# Fitting a nanobody to the helices of a VbhA domain protein

A helical surface that mixes greasy and charged side chains poses an awkward chemical problem. A binder has to cover the hydrophobic groups while leaving the neighbouring acids and bases either wet or suitably paired. The target here, an antitoxin VbhA domain-containing protein from Rhizobiaceae, offered such a site, with tryptophan, tyrosine and methionine lying among arginines and carboxylates.

Target sequence: MSWKSKVIGCFGNVDSSSRTLDEGNARDLILEAKIAGASFEELEREMVWNLYRKGATREQMDKQIDHARRLWSPS

Starting nanobody: QVQLVESGGGLVQPGGSLRLSCVASGFSSSTLDSYYMGWFRQAPGKEREGLSLITVLIGGYTSYSDSVKGRFTISRDNAKNTVYLQMNSLKPEDTAVYYCVAILFYRPRYYLYWGQGTQVTVSS

Here is the predicted structure of the unmutated complex.
Amino acid sequence: MSWKSKVIGCFGNVDSSSRTLDEGNARDLILEAKIAGASFEELEREMVWNLYRKGATREQMDKQIDHARRLWSPS
Amino acid sequence: QVQLVESGGGLVQPGGSLRLSCVASGFSSSTLDSYYMGWFRQAPGKEREGLSLITVLIGGYTSYSDSVKGRFTISRDNAKNTVYLQMNSLKPEDTAVYYCVAILFYRPRYYLYWGQGTQVTVSS
Repeated sequence: MSWKSKVIGCFGNVDSSSRTLDEGNARDLILEAKIAGASFEELEREMVWNLYRKGATREQMDKQIDHARRLWSPS
Repeated sequence: QVQLVESGGGLVQPGGSLRLSCVASGFSSSTLDSYYMGWFRQAPGKEREGLSLITVLIGGYTSYSDSVKGRFTISRDNAKNTVYLQMNSLKPEDTAVYYCVAILFYRPRYYLYWGQGTQVTVSS
């Protein structure tokens, strides 16, 4: 199962909560994407699509994609 | 100031085809980090459904919902700042108001804009 098919389950929740039950799954998804050779830009495109089609607000989109960006490149 | 103008809706028979257009204006794309355009639809009494999205500036990457994959094609004409939705093999369940959407990314913020919608009716 490709990492793209898992994006909606990990990041497609438009709940306003800053915490999700899928935190561990998000880290696993990002690792799977990196192993598959994906860039963060490719993950971002998939996240925009999944949040968009679920009707996410600007704030939800900003929050979720910023969270994924931080997980992608830990300081 | 951002404006999206849809056109191309109408009445069509099952199995037919229709092409929607959406012209975007009121912003400069040269300052954007990312720029997407896409289509939603909403039938009476149903939830909105995201259909397709395309990256406008670079790459032309496309995404489709399973409900339209293989039948609908999104495309862009950057010279006209326009995106299209080619809808083939139309079914009565495709009857809805179709909305154009633009997603502008000025890091770190996304901005979403919606058109007024165009009616598509698929009926024999």

All the structures were predicted by computer, and the outcomes were calculated from their interfaces rather than measured. Residues are numbered sequentially along each chain, not by an antibody scheme.

In the starting model, the nanobody's CDR1 and CDR2 loops lay against the target helix carrying Arg45, Val48, Trp49 and Tyr52, assisted by several framework residues. CDR3 met the same helix and also reached target Arg58, Met61, Asp62 and Ile65. Each mutant below was made from the running best and compared with it, and its replacements were kept only if it scored higher.

1. Y36D, in CDR1, was expected to hurt binding. The tyrosine had rested against target Arg45 and Val48, and the aspartate mutant could not be placed reliably on the target. An acid might seem a natural partner for arginine, but aspartate is short and probably could not replace the broad surface of the ring.

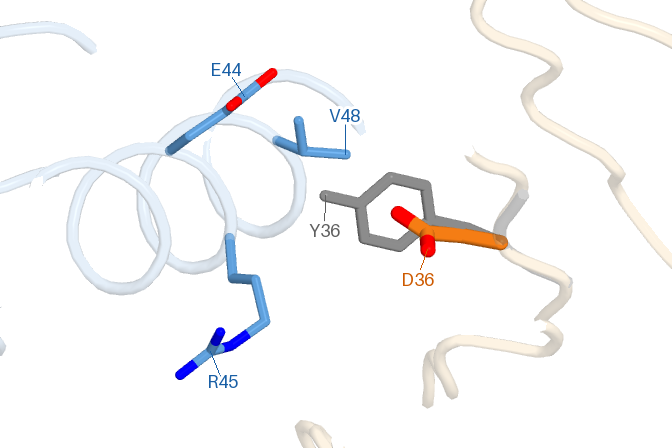
Y36D is laid onto the earlier pose near target Glu44, Arg45 and Val48, with the old side chain gray, the new one orange and target residues blue. In every panel, a dashed line is a polar contact in that particular model; the text goes by what most predictions agree on, which may be fewer bonds.

2. R109K, in CDR3, scored below the starting design. The binder's arginine had formed a salt bridge with target Asp62 while sitting near the like charge of target Arg58. Lysine kept the positive charge but gave no dependable model of the complex, so the reach or forked shape of the guanidinium group may have mattered.

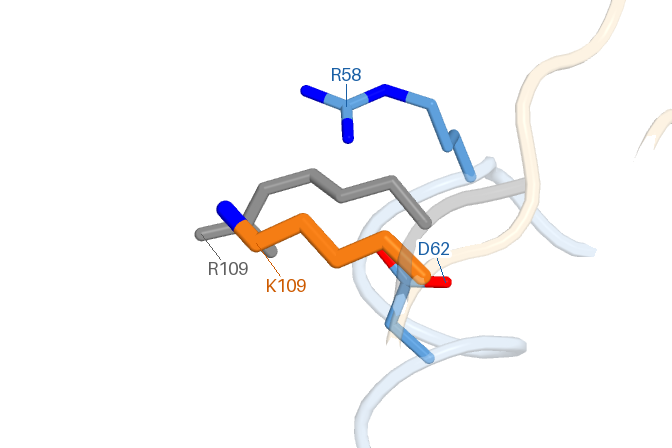
R109K is shown with target Arg58 and Asp62.

3. Y36I sharply reduced predicted binding. Isoleucine offered a hydrophobic substitute for the ring that had covered target Arg45 and Val48, yet the nanobody's position became uncertain. Greasiness alone was apparently not enough at this CDR1 position.

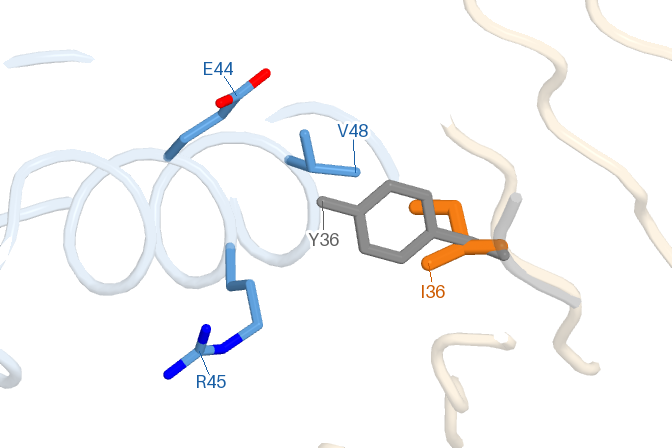
Y36I is overlaid on the earlier pose beside target Glu44, Arg45 and Val48.

4. L53Y/R109K was predicted to destabilize the complex. Leu53 in CDR2 had nestled among target Val48, Trp49 and Tyr52, while binder Arg109 had paired with target Asp62. No trustworthy arrangement emerged for the mutant. Because R109K had already scored lower alone, the effect of the bulkier tyrosine remained unclear.

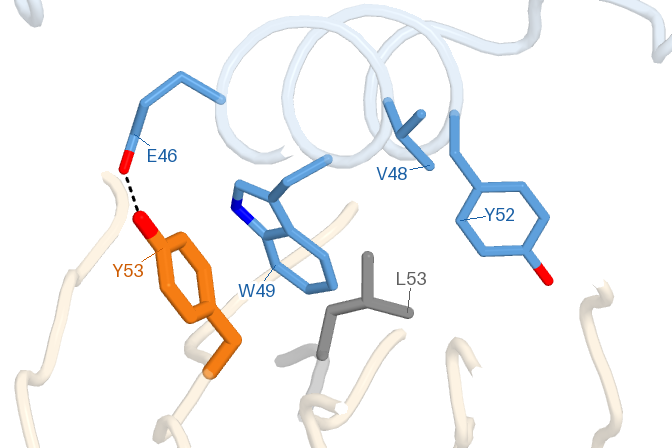
L53Y is shown with target Glu46, Val48, Trp49 and Tyr52.

5. Y111F, in CDR3, was expected to be a weaker binder. The replacement removed only a hydroxyl from a residue that had just grazed target Arg58, but the mutant had no well-defined placement. That faint contact did not explain the loss.

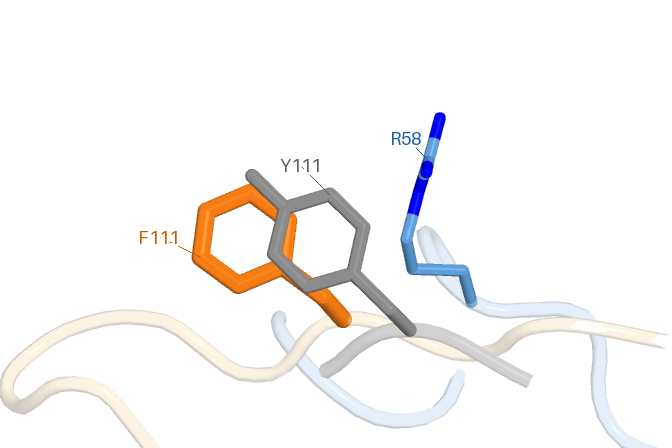
Y111F is shown beside target Arg58.

6. Y110E/L112W scored far below the starting design. In CDR3, Tyr110 had touched target Val48, Met61, Asp62 and Ile65, with a hydrogen bond to Glu44 and a backbone hydrogen bond to Asp62. Binder Leu112 had leaned on target Arg58. The new contacts could not be established. Putting a carboxylate among hydrophobic and acidic groups was a plausible cause, although the large tryptophan could also have contributed.

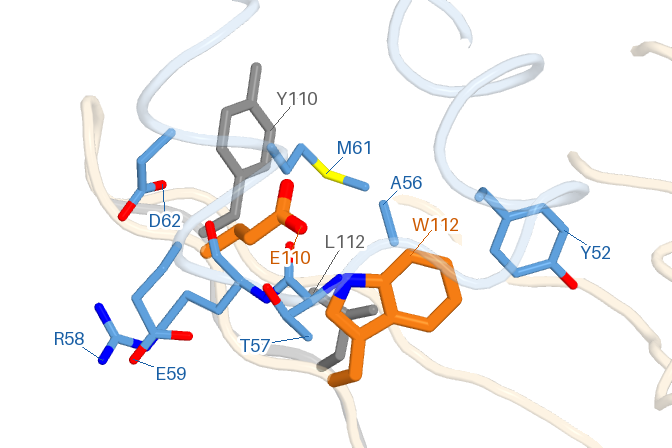
Y110E/L112W is laid onto the earlier pose, with target residues including Tyr52, Arg58, Met61 and Asp62.

7. L53R/R107Y left predicted binding about unchanged. Binder Arg53 kept the leucine's contact with target Trp49 and exchanged those with Val48 and Tyr52 for a salt bridge to Glu46. In CDR3, Tyr107 removed a positive charge near target Arg69, touched Glu41 and Glu44, and hydrogen-bonded to Arg45. The whole nanobody shifted: its Tyr36 traded target Val48 for Trp49, its Trp39 and Ser52 lost backbone hydrogen bonds to target Tyr52, and its Arg48 gained a bond to that residue's backbone. Gains and losses seemed to cancel, and neither replacement was kept.

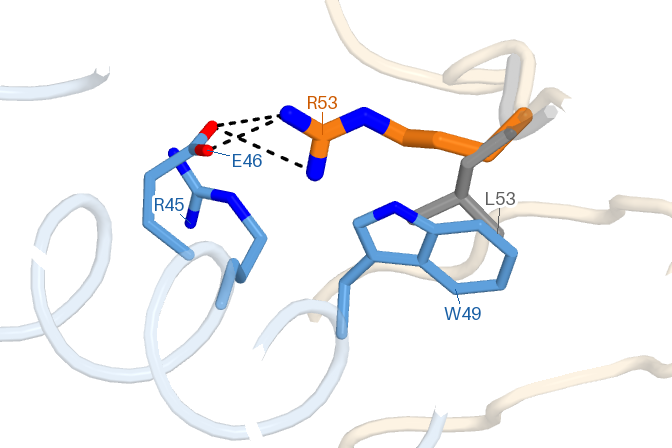
L53R is shown near target Arg45, Glu46 and Trp49, with the old binder laid onto the new pose.

8. With Y61D, in CDR2, predicted binding was reduced. Tyr61 had lain along target Arg45, and the modelling gave no convincing position for the mutant. An aromatic ring can cover much of an arginine side chain, and the short aspartate probably offered too little surface despite its complementary charge.

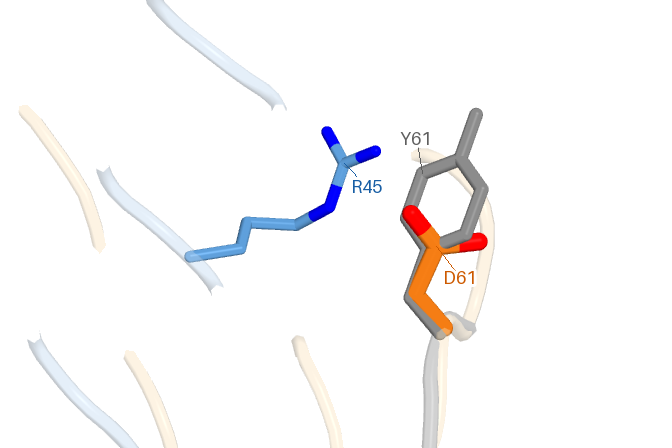
Y61D is overlaid on the earlier pose next to target Arg45.

9. Y36L was expected to hurt badly. Leucine branches farther from the backbone than isoleucine, but it too left the complex unresolved. With a small acid and both aliphatic isomers scoring lower, the surface formed by target Arg45 and Val48 appeared to prefer tyrosine's long, flat side chain.

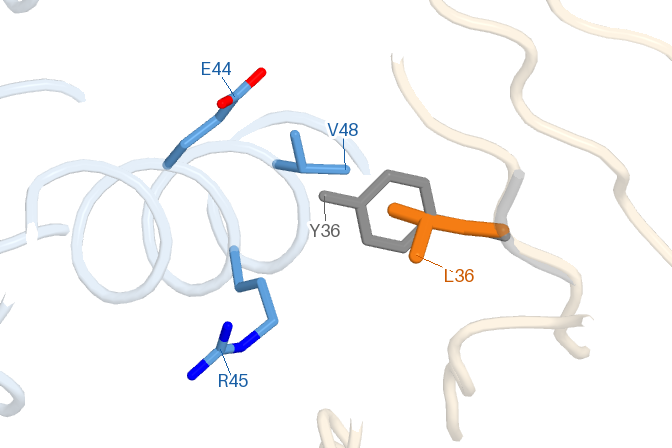
Y36L is laid onto the earlier pose near target Glu44, Arg45 and Val48.

10. F105K, in CDR3, was predicted to stabilize the complex. The phenylalanine had only brushed target Glu44 and Arg69, whereas lysine formed a salt bridge with Glu44. It also brought a positive charge near Arg69, but the attraction apparently outweighed that cost, and little packing had been sacrificed. This mutant became the running best.

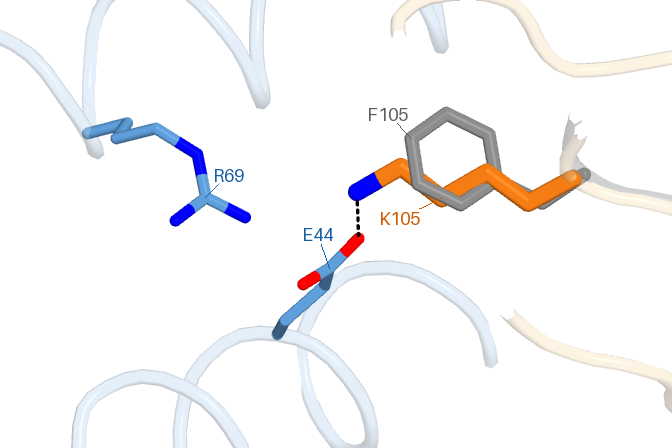
F105K is shown with target Glu44 and Arg69.

11. G38V, in CDR1, scored far below the new running best. The glycine had made only glancing contact with target Tyr52, and the valine mutant could not be positioned with any certainty. A branched side chain may have taken space needed by the target's ring, or strained a backbone shape that suited glycine.

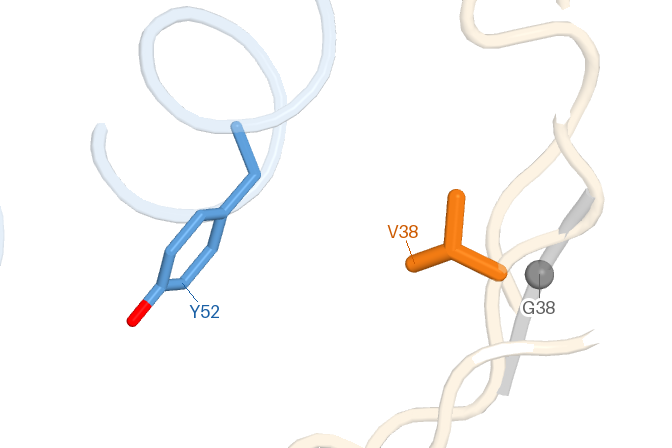
G38V is shown beside target Tyr52.

12. Y110R was expected to be a much weaker binder. In the running best, Tyr110 lay against target Val48, Met61 and Ile65 and retained its hydrogen bonds to Glu44 and Asp62. Arginine could in principle have paired with either acid, but no reliable complex was obtained. A charged group probably suited this hydrophobic patch poorly, which would also fit mutant 6.

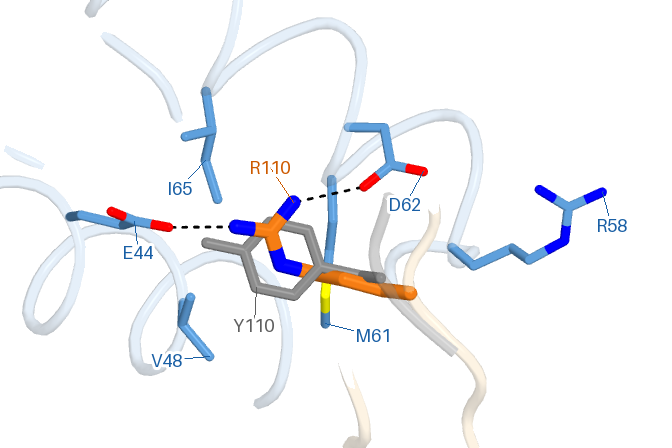
Y110R is shown among target Glu44, Val48, Arg58, Met61, Asp62 and Ile65.

13. Y61D, now on the design carrying F105K, greatly reduced predicted binding. This time the aspartate was modelled in a salt bridge with target Arg45, in place of the tyrosine's packing. Elsewhere, binder Phe40 lost its packing against target Tyr52, and binder Leu112 came away from target Arg58. The new ion pair apparently could not repay the lost surface contact.

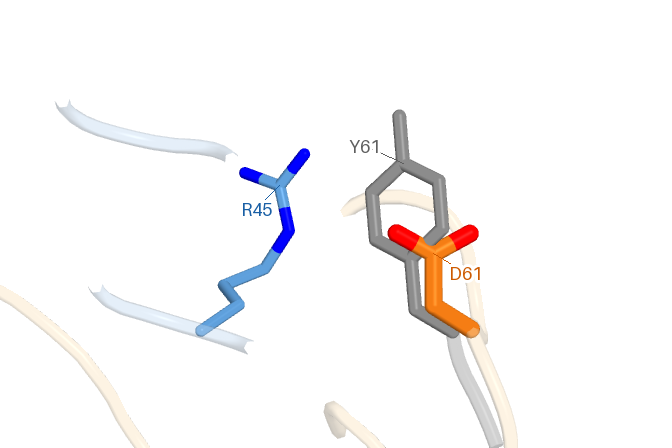
Y61D is shown with target Arg45.

14. V101T, in the framework just before CDR3, was expected to help. Valine had sat against target Tyr52, and threonine preserved that contact while adding a hydrogen bond to the same residue. The two side chains are nearly the same shape, so exchanging a methyl for a hydroxyl probably supplied a polar partner without disturbing the fit. V101T joined F105K in the running best.

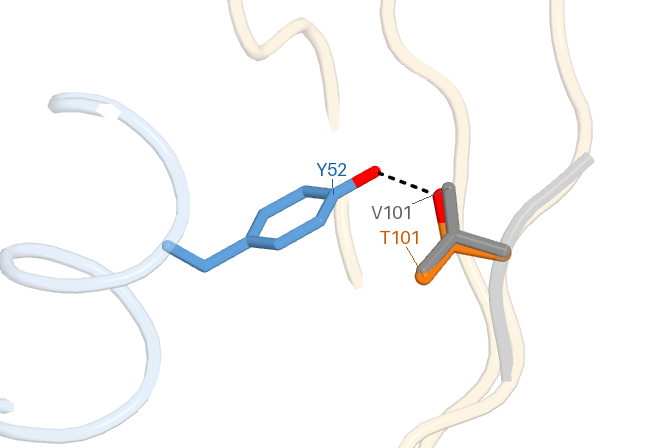
V101T is shown next to target Tyr52.

15. Y61D/I103W was predicted to destabilize the complex severely. Binder Asp61 hardly reached target Arg45. In CDR3, Trp103 kept the isoleucine's contact with target Tyr52 and extended to Arg58 and Met61. Binder Ser52 gained a backbone hydrogen bond to target Tyr52, while binder Leu112 again lost target Arg58. The tryptophan's wider contacts did not rescue a design carrying Y61D, though its own effect could not be separated.

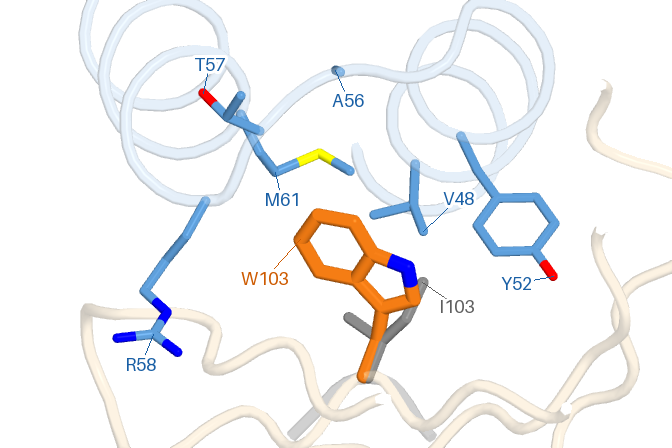
I103W is shown with target residues including Val48, Tyr52, Arg58 and Met61.

16. Y36L, repeated on the updated running best, scored far below it. Where tyrosine had covered target Arg45 and Val48, leucine merely skimmed Val48. Binder Ile103 picked up a contact with that valine, apparently without making up the difference. This supported the idea that position 36 needed the ring's reach and area.

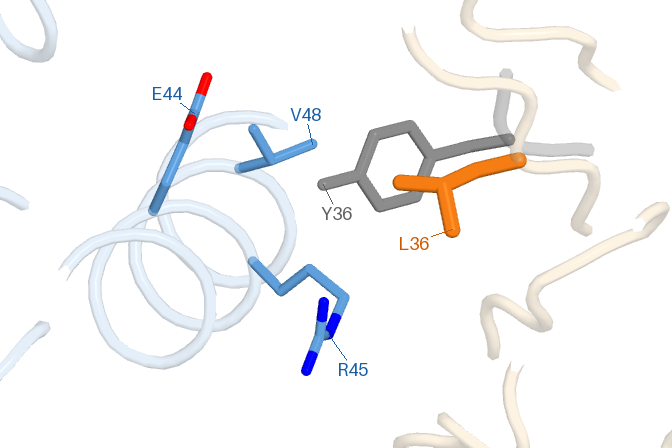
Y36L is shown with target Glu44, Arg45 and Val48.

17. I58G/P108G improved predicted binding. Position 58 in CDR2 had no persistent contact with the target before or after, and position 108 in CDR3 stayed in marginal contact with target Asp62. The contacts therefore did not explain the gain. Glycine may have let one or both loops settle more comfortably, but neither replacement was tested alone. Both were carried forward.

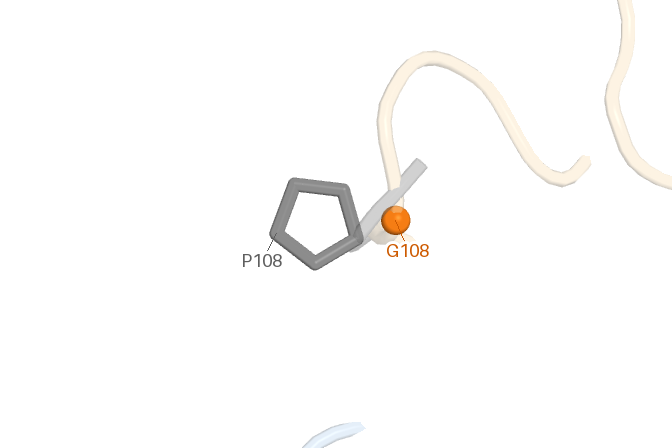
P108G is shown with no target residue close enough to be drawn.

18. I103Q was expected to weaken binding greatly. Ile103 had given target Tyr52 a nonpolar surface to rest on, and with glutamine there the binding geometry became uncertain. A flexible amide, which is costly to bury without hydrogen-bond partners, was probably a poor substitute beside that ring.

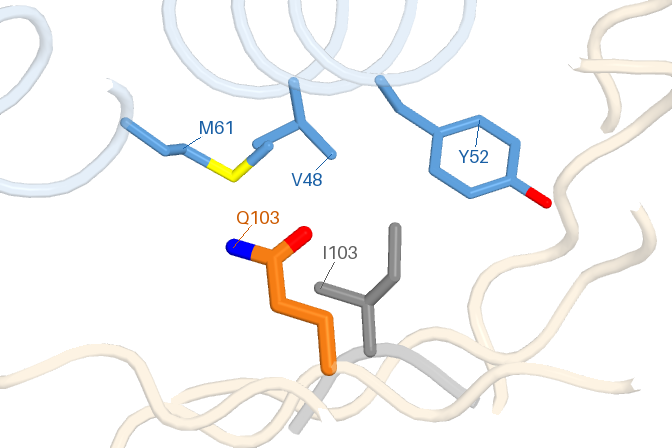
I103Q is shown with target Val48, Tyr52 and Met61.

19. Y61E scored about level with the running best and was not kept. Like tyrosine, glutamate lay against target Arg45. Its extra methylene may have preserved packing that aspartate could not, suggesting that reach mattered more here than charge, although the two acids were tested in different backgrounds.

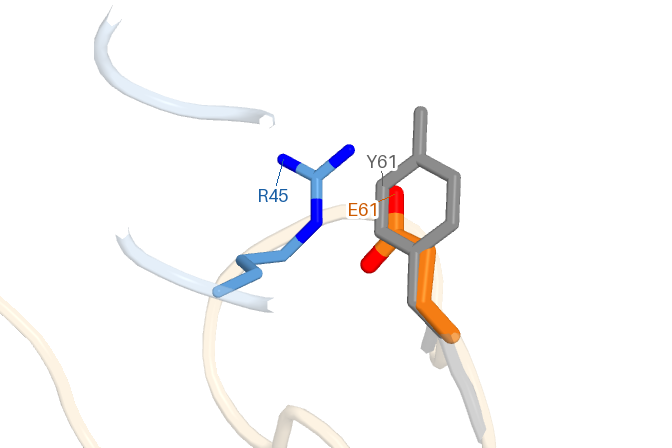
Y61E is shown beside target Arg45.

The best design overall was mutant 17, which carried I58G/V101T/F105K/P108G relative to the start. It scored far above the starting nanobody, and its interface was predicted with moderate confidence.

Final nanobody: QVQLVESGGGLVQPGGSLRLSCVASGFSSSTLDSYYMGWFRQAPGKEREGLSLITVLGGGYTSYSDSVKGRFTISRDNAKNTVYLQMNSLKPEDTAVYYCTAILKYRGRYYLYWGQGTQVTVSS

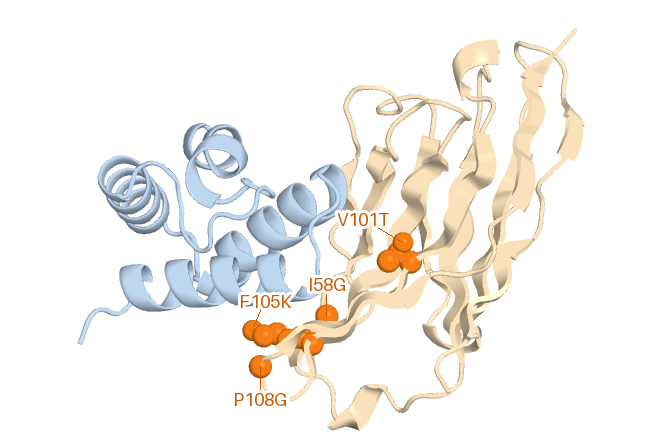
The final complex is shown with the target pale blue, the binder pale orange and the side chains that differ from the start as orange spheres.

Taken together, the predictions favored a binder that covered the target's helices with broad side chains. Binder Tyr36 spanned target Arg45 and Val48, while binder Tyr110 combined packing against target Val48, Met61 and Ile65 with hydrogen bonds to the nearby acids. Position 61 seemed to need enough length to lie along target Arg45, which tyrosine or glutamate supplied. Around target Tyr52, the preferred arrangement was a hydrophobic Ile103, a tiny Gly38 and a hydrogen-bonding Thr101, supported by the binder's Trp39, Phe40 and Leu53.

Charge was favored at particular spots, with binder Lys105 facing target Glu44 and binder Arg109 facing target Asp62. The models also preferred the glycine pair at binder positions 58 and 108, and tyrosine over phenylalanine at 111, for reasons the contacts left open. They argued against aspartate or aliphatic residues at 36, valine at 38, aspartate at 61, glutamine at 103, lysine at 109 and a charge at 110. On this surface, a new polar interaction was expected to help most when it left the existing packing in place.